The target is a protein often found in actinomycetes clustered with signal peptidase and/or RNaseHII, from Actinomycetota.

Target sequence: MSAEDLEKYETEMELQLYREYRDVVGLFSYVIETERRFYLANEYKIEVRNTADGEVFFELSLRDAWVWDMFRPARFVKNVRVVTFKDVNVEELTKAEL

Starting antibody Fv, numbered sequentially along each chain: VH: QVQLQESGPGLVKPSETLSLTCTVSGGSISSSNYRWGWIRQPPGKGLEWIGSISYSGSTNYNPSLKSRVTISVDTSKNQFSLKMNSMTAADTAVYYCARHYRKPVSDRLGLRVPFIDYWGQGTLVTVSS VL: QSALTQPPSVSGAPGQRVAISCTGSSASTVLKVAVHWYQQLPRTAPKLLIYGNNKRPSGVPDRFSGSQSGTSASLVITGLQPEDEADYFCQSREIFFRADVFGTGTKVTVL

Co-folded model of the target and the binder:
Amino acid sequence: MSAEDLEKYETEMELQLYREYRDVVGLFSYVIETERRFYLANEYKIEVRNTADGEVFFELSLRDAWVWDMFRPARFVKNVRVVTFKDVNVEELTKAEL
Amino acid sequence: QVQLQESGPGLVKPSETLSLTCTVSGGSISSSNYRWGWIRQPPGKGLEWIGSISYSGSTNYNPSLKSRVTISVDTSKNQFSLKMNSMTAADTAVYYCARHYRKPVSDRLGLRVPFIDYWGQGTLVTVSS
Amino acid sequence: QSALTQPPSVSGAPGQRVAISCTGSSASTVLKVAVHWYQQLPRTAPKLLIYGNNKRPSGVPDRFSGSQSGTSASLVITGLQPEDEADYFCQSREIFFRADVFGTGTKVTVL
């Protein structure tokens, strides 16, 4: 993260979110990215489902997770269920050995 | 075969807004597998990612440029566009449009960082009085 | 200012091996996810060379290879050819910003 990037933050909430993310990202095995936000998690499950009208959507079940949300008072959550009609990206994070 | 072609003015005055359009041919812009993006390269320097947009209008921007950049898409014309406000001499660069491929979820670990599989030829934009 | 740093230049004689590093800051999350590489020949647009750390698109010779470990990625060119003289860029993603990031670029010179 460059100093110039940090200077683009205009609110204390954005800075707090960045600091928390930086401090916690190493605790998780996966990043799960939807169109609107991302999650860090140690376990995930993706199910493909249909509405009554036949429209396809994804249901994510995340365990031991952290939610990227500036307005959420508690971002660590034991279980998160996420529904989205858009793409879901999952990437396994490369961890350095200790 | 997909082709991308930038169009727009080659000369912009300081403080004015750059407006570029990328026309996509040989393929449809309306696909969930792709994001449509802009990259610039100042003469003799490296590549700087500006941002990308999905066909549904979802944008991602370089945080260093976010306050003055707008990317938009017009699926009916098979085009996407860049507007950049408050241009300065430091914004003189070759501007590329690009197709970013993102593999949809197809296995437990099947997603990855989007990569650019097609680039436009680039258009030089000079910011000068 | 890029979160991904590459040496400004490397050189080798025809037939030799050259390697290009791409390193991230320990405070950055780039290179913890997939890395891609692009080749830019003189006066041309870049083109995809390596994706997903180590995969070659059709038409890219097998003398180009990539790897990723920890906060570092590497592009290796074996059997260096005169037509390999170009600029090479790595690319990854800064997850927090949902932003793609290019490396600083490396000029390869064939002696």

The structures and outcomes described here are a structural model's predictions, plausible but not verified by measurement.

## Step 1: VH L109->F and VL F96->L

VH L109, in CDR-H3, has no steady target contact, whereas VL F96, in CDR-L3, nestles among target L17, Y18, Y21 and W68. Predicted affinity falls sharply, and the variant cannot be placed reliably. Leucine probably fills this largely aromatic patch less well than phenylalanine, though the VH mutation may contribute.

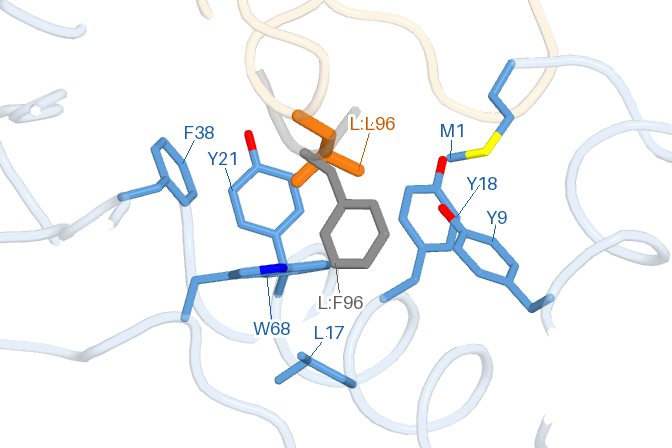
VL F96->L near target L17, Y18, Y21 and W68, with the old side chain gray, the new one orange and target residues blue. The close-ups each come from a single predicted structure, whose polar contacts are dashed; the discussion ignores those that don't recur across predictions.

## Step 2: VH L109->I and VL V30->A

Neither VH L109 nor VL V30, in CDR-L1, holds a steady contact with the target. The pair is computed to be about neutral, so the starting design remains the incumbent. Neither new side chain engages the target, which may explain the indifference, although VL R98 stops packing against target E33.

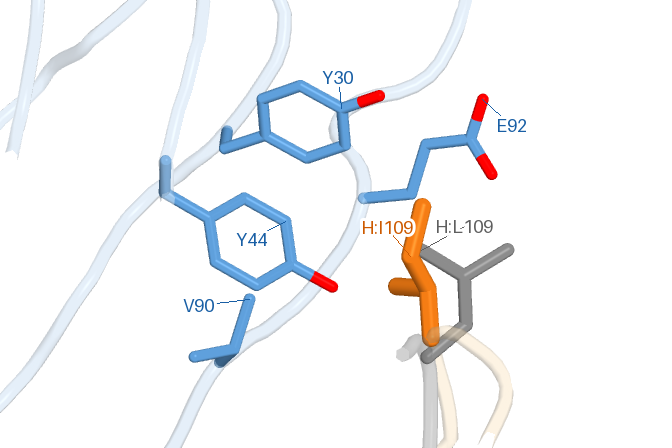
VH L109->I with target Y30, Y44, V90 and E92.

## Step 3: VH S54->Y and VL F97->L

VH S54, in CDR-H2, grazes target E35, and VL F97, in CDR-L3, rests against target Y9. The calculation strongly disfavors the pair and gives no dependable binding geometry. Tyrosine may be too bulky for the serine's place, or leucine may lose a useful aromatic contact.

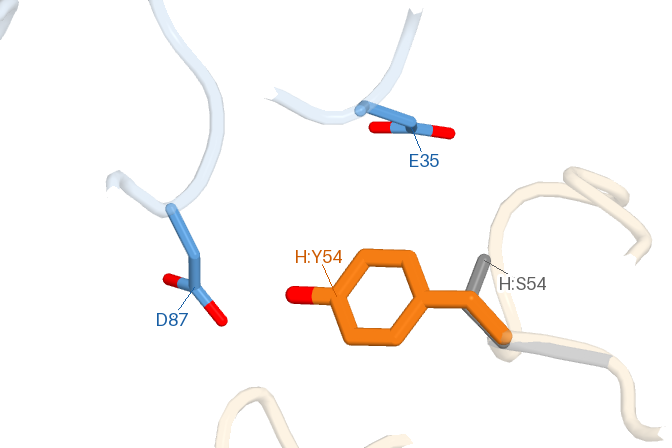
VH S54->Y, overlaid on the incumbent's pose, with target E35 and D87.

## Step 4: VL A27->Y and VL V33->R

Both positions lie in CDR-L1, where VL A27 brushes target Y18 and R22 and VL V33 leans on target E91. Predicted affinity rises substantially, and this becomes the incumbent.

VL Y27 now lies against target R22. VL R33 keeps the packing against target E91 and forms salt bridges to it and to target E33, while VL R98 gives up its own bridge and packing with the latter. Either the added aromatic surface or the charge pairing could account for the gain.

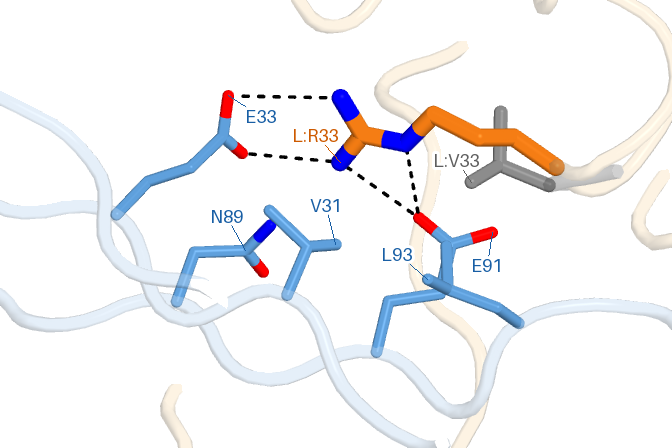
VL V33->R with target V31, E33, N89, E91 and L93.

## Step 5: VH R112->Q and VL L31->I

VH R112, in CDR-H3, hydrogen-bonds through its backbone to target N89, and VL L31, in CDR-L1, just reaches target T94. These mutations are predicted to destabilize the complex severely. No trustworthy structure emerges, and the old contacts explain little, since glutamine could make the same backbone bond.

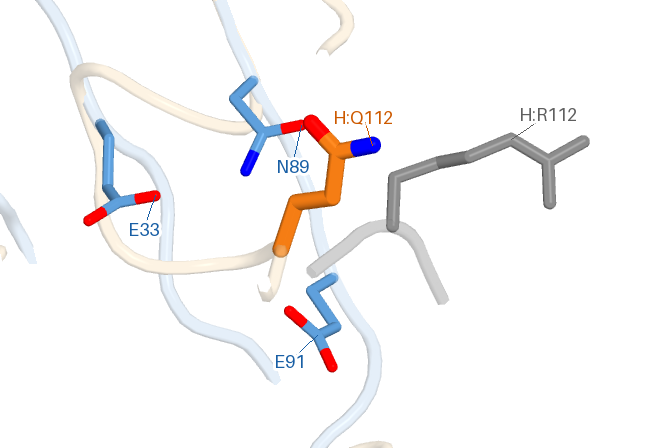
VH R112->Q, overlaid on the incumbent's pose, with target E33, N89 and E91.

## Step 6: VL E94->G

VL E94, in CDR-L3, makes only glancing contact with target Y21. This single mutation is expected to hurt badly, and it leaves the binding mode uncertain. So little contact is at stake that the cause is probably indirect: glycine may loosen the loop that presents VL R93, I95 and F96.

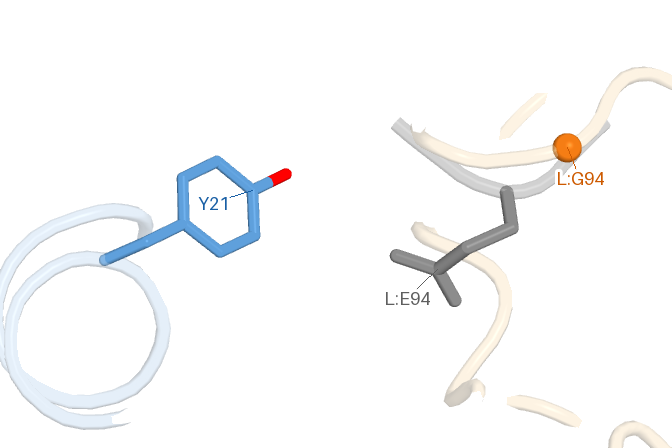
VL E94->G beside target Y21.

## Step 7: VL F96->L and VL R98->S

In the incumbent, VL F96 contacts target E14, L17, Y18, Y21 and W68. VL R98, in the same loop, hydrogen-bonds to the backbone of target T34 and E35 and lies along target R37. The pair is computed to be highly unfavorable, with no well-defined complex. Serine is likely too short to reach that backbone, so CDR-L3 may lose two anchors at once.

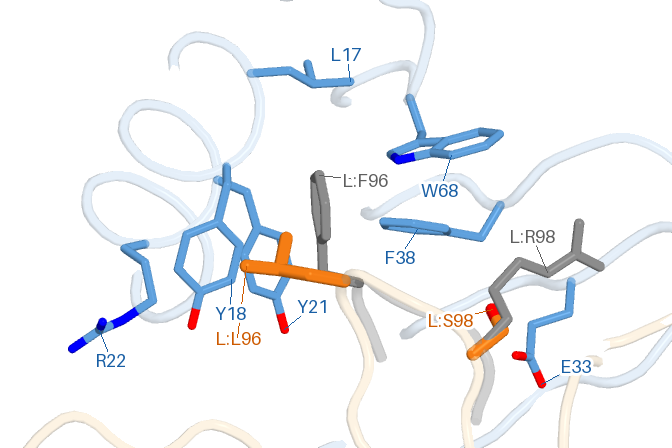
VL F96->L and VL R98->S, overlaid on the incumbent's pose, with target L17, Y18, Y21, E33 and W68.

## Step 8: VH R102->F and VL R93->P

VH R102, in CDR-H3, forms a salt bridge with target D87 and rests on target N89, while VL R93, in CDR-L3, pairs with target E33. Predicted affinity falls steeply, and the antibody finds no convincing placement. Neither replacement can form a salt bridge, which is a likely cause, and proline may also distort CDR-L3.

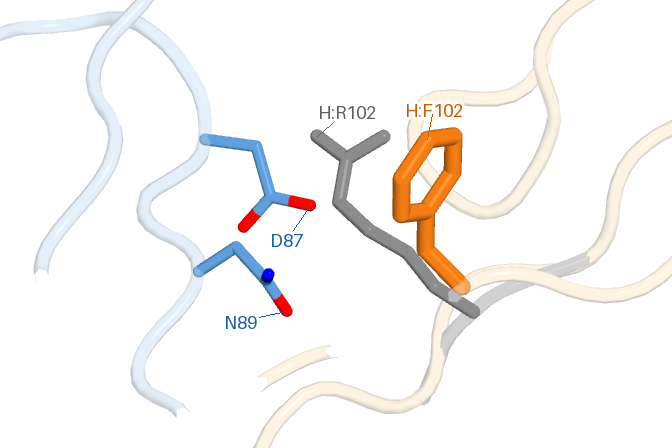
VH R102->F, overlaid on the incumbent's pose, with target D87 and N89.

## Step 9: VH N60->Y

VH N60, in CDR-H2, has no persistent partner on the target. The mutation is expected to help, and it is carried forward.

The tyrosine itself only skims target T34 and D87. Elsewhere, VH R35 gains a salt bridge to target D87, and VH S56 gains packing and a backbone hydrogen bond with target K86. Meanwhile VL T29 lets go of target Y21, and VL K32 of target V25. The benefit seems indirect, perhaps from the ring settling VH against this target loop.

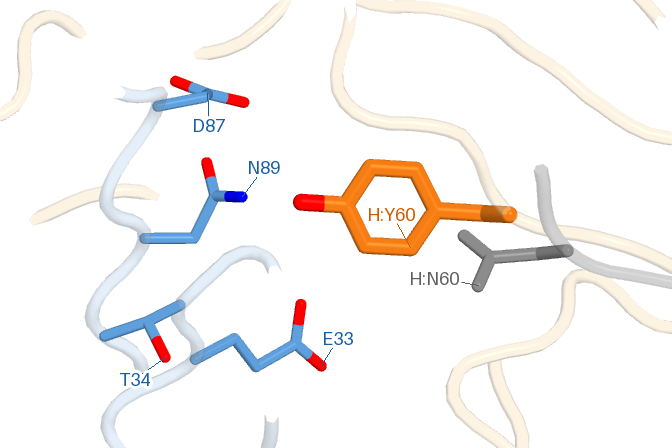
VH N60->Y with target E33, T34, D87 and N89.

## Step 10: VL R33->M and VL R98->Q

VL R33 pairs with target E91. VL R98 holds the backbone of target T34 and E35 and lies against target E33, R37 and F38. The change is strongly disfavored by the calculation.

VL M33 sits against target V31 and E91, but VL Q98 scarcely reaches target E33 and T34, and a few contacts gained elsewhere do not compensate. The lost backbone bonds are a plausible cause, as is removing two positive charges from beside an acidic surface.

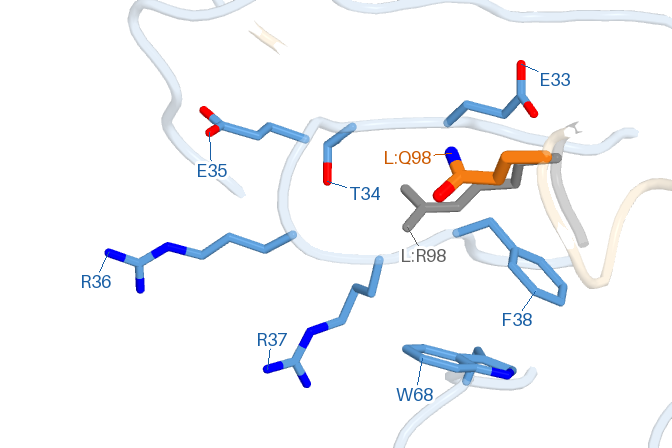
VL R98->Q with target E33, T34, E35, R37 and F38.

## Step 11: VL L31->I and VL R93->Y

VL L31 now rests against target L93 and K95, and VL R93 retains its salt bridge to target E33. The pair is computed to be unfavorable.

VL I31 has no steady contact, while VL Y93 lies against target E33 and hydrogen-bonds to it. The antibody shifts, gaining some contacts but losing those with target K86 and D87 acquired in step 9. A neutral hydrogen bond may be a poor substitute for the charge pair, though the lost leucine packing could also matter.

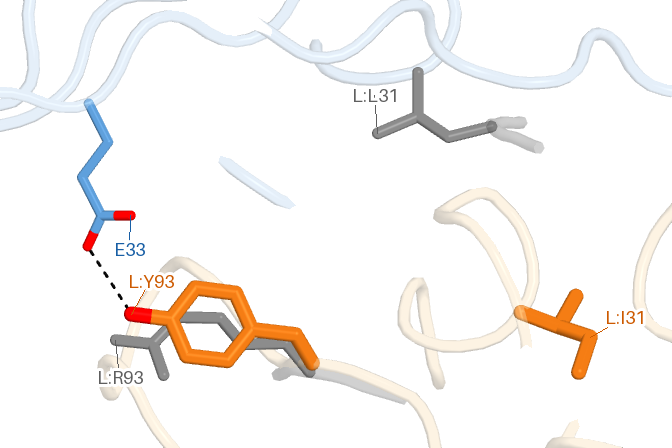
VL L31->I and VL R93->Y with target E33, the old binder superposed on the new pose.

## Step 12: VH L109->I and VL R33->V

VH L109 lightly brushes target Y44, V90 and E92. VL R33, here reverting to the starting valine, has a salt bridge to target E91. The pair is predicted to stabilize the complex and gives the new incumbent.

VH I109 reaches target I46, a sensible hydrophobic match, and VL V33 again leans on target E91. VL Y27 gains a backbone hydrogen bond to target Y18, and VL T29 settles against target Y21 and R22, so CDR-L1 may be better seated. The same isoleucine was part of a neutral pair in step 2, so any benefit from it may depend on context. Arginine at VL 33 appears dispensable here, which points toward VL R98 as the greater loss in step 10.

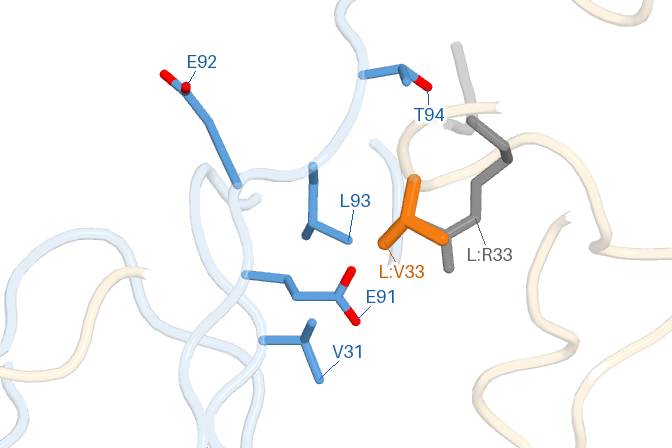
VL R33->V with target V31, E91, E92, L93 and T94.

## Step 13: VH R112->Y and VL Y27->A

VH R112 shares a backbone-to-backbone hydrogen bond with target V90, and the backbone of VL Y27 bonds to target Y18. Predicted affinity is essentially unchanged, and the incumbent stays.

VH Y112 spreads over target V31, E33, N89 and E91, while VL A27 disengages. Other contacts reshuffle: VH R35 gains a salt bridge to target E33, for example, as VH L111 and P114 leave target E91. Gains and losses probably cancel.

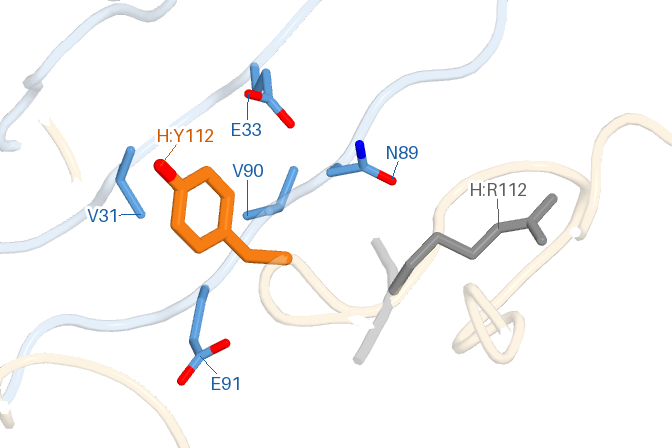
VH R112->Y with target V31, E33, N89, V90 and E91, the old binder superposed on the new pose.

## Step 14: VH R102->Q

VH R102 forms a salt bridge with target D87 and hydrogen-bonds to target N89 and the backbone of target V88. The mutation is expected to hurt.

VH Q102 makes only marginal contact with target D87 and N89, and VH R35 also loses its bridge to that aspartate. With just one mutation involved, this is good evidence that the site prefers arginine, presumably for its reach and charge.

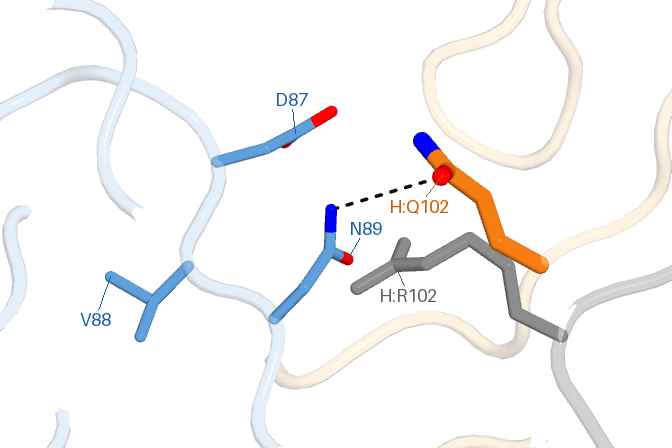
VH R102->Q with target D87, V88 and N89.

## Step 15: VL F96->L and VL R98->N

VL F96 still sits among target E14, L17, Y18, Y21 and W68, and VL R98 still holds the backbone of target T34 and E35 alongside target R37. The calculation disfavors the pair heavily and cannot settle on an orientation. As in step 7, losing both the ring and the long hydrogen-bond donor probably unmoors CDR-L3.

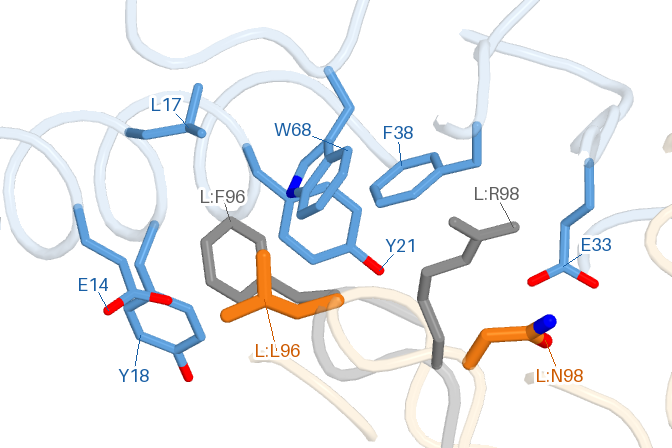
VL F96->L and VL R98->N, overlaid on the incumbent's pose, with target E14, L17, Y18, Y21, E33 and W68.

## What the target wants

The best design is the incumbent from step 12, carrying VH N60->Y, VH L109->I and VL A27->Y. It is computed to be far more favorable than the start, and its interface is modelled with confidence.

Final sequence: VH: QVQLQESGPGLVKPSETLSLTCTVSGGSISSSNYRWGWIRQPPGKGLEWIGSISYSGSTYYNPSLKSRVTISVDTSKNQFSLKMNSMTAADTAVYYCARHYRKPVSDRIGLRVPFIDYWGQGTLVTVSS VL: QSALTQPPSVSGAPGQRVAISCTGSSYSTVLKVAVHWYQQLPRTAPKLLIYGNNKRPSGVPDRFSGSQSGTSASLVITGLQPEDEADYFCQSREIFFRADVFGTGTKVTVL

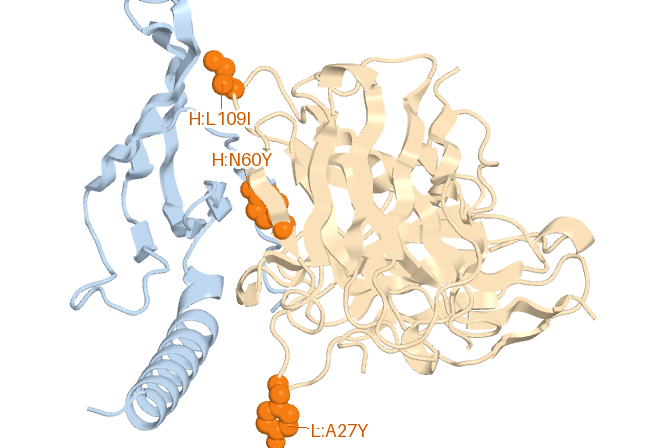
The final complex, with the target pale blue, the binder pale orange and side chains that differ from the start as orange spheres.

The predictions favor well-placed arginines against the target's acidic strands and loops: VH R102 and R35 at target D87, VL R93 at target E33 and E91, and VL R98 at the backbone of target T34 and E35. Placement seems to matter more than total charge, since valine serves at VL 33 and tyrosine appears tolerated at VH 112.

They also favor an aromatic ring at VL 96, against the target's helix and W68. Every variant with leucine there is strongly disfavored, although each carries a second mutation. Aliphatic side chains supply further packing, with VL I95 on target Y21, V31 and F38, VH L111 on target Y30 and V90, and VH I109 on target I46. Tyrosine at VH 60 is favored on its own, whereas VL Y27 and VH I109 are favored only as parts of pairs.

The calculations argue against glycine at VL 94 and glutamine at VH 102 and, less directly, against replacing VL R93 or R98 or combining a bulky VH 54 with the loss of VL F97. Above all they favor keeping CDR-L3 intact, since every step that alters it lowers predicted affinity.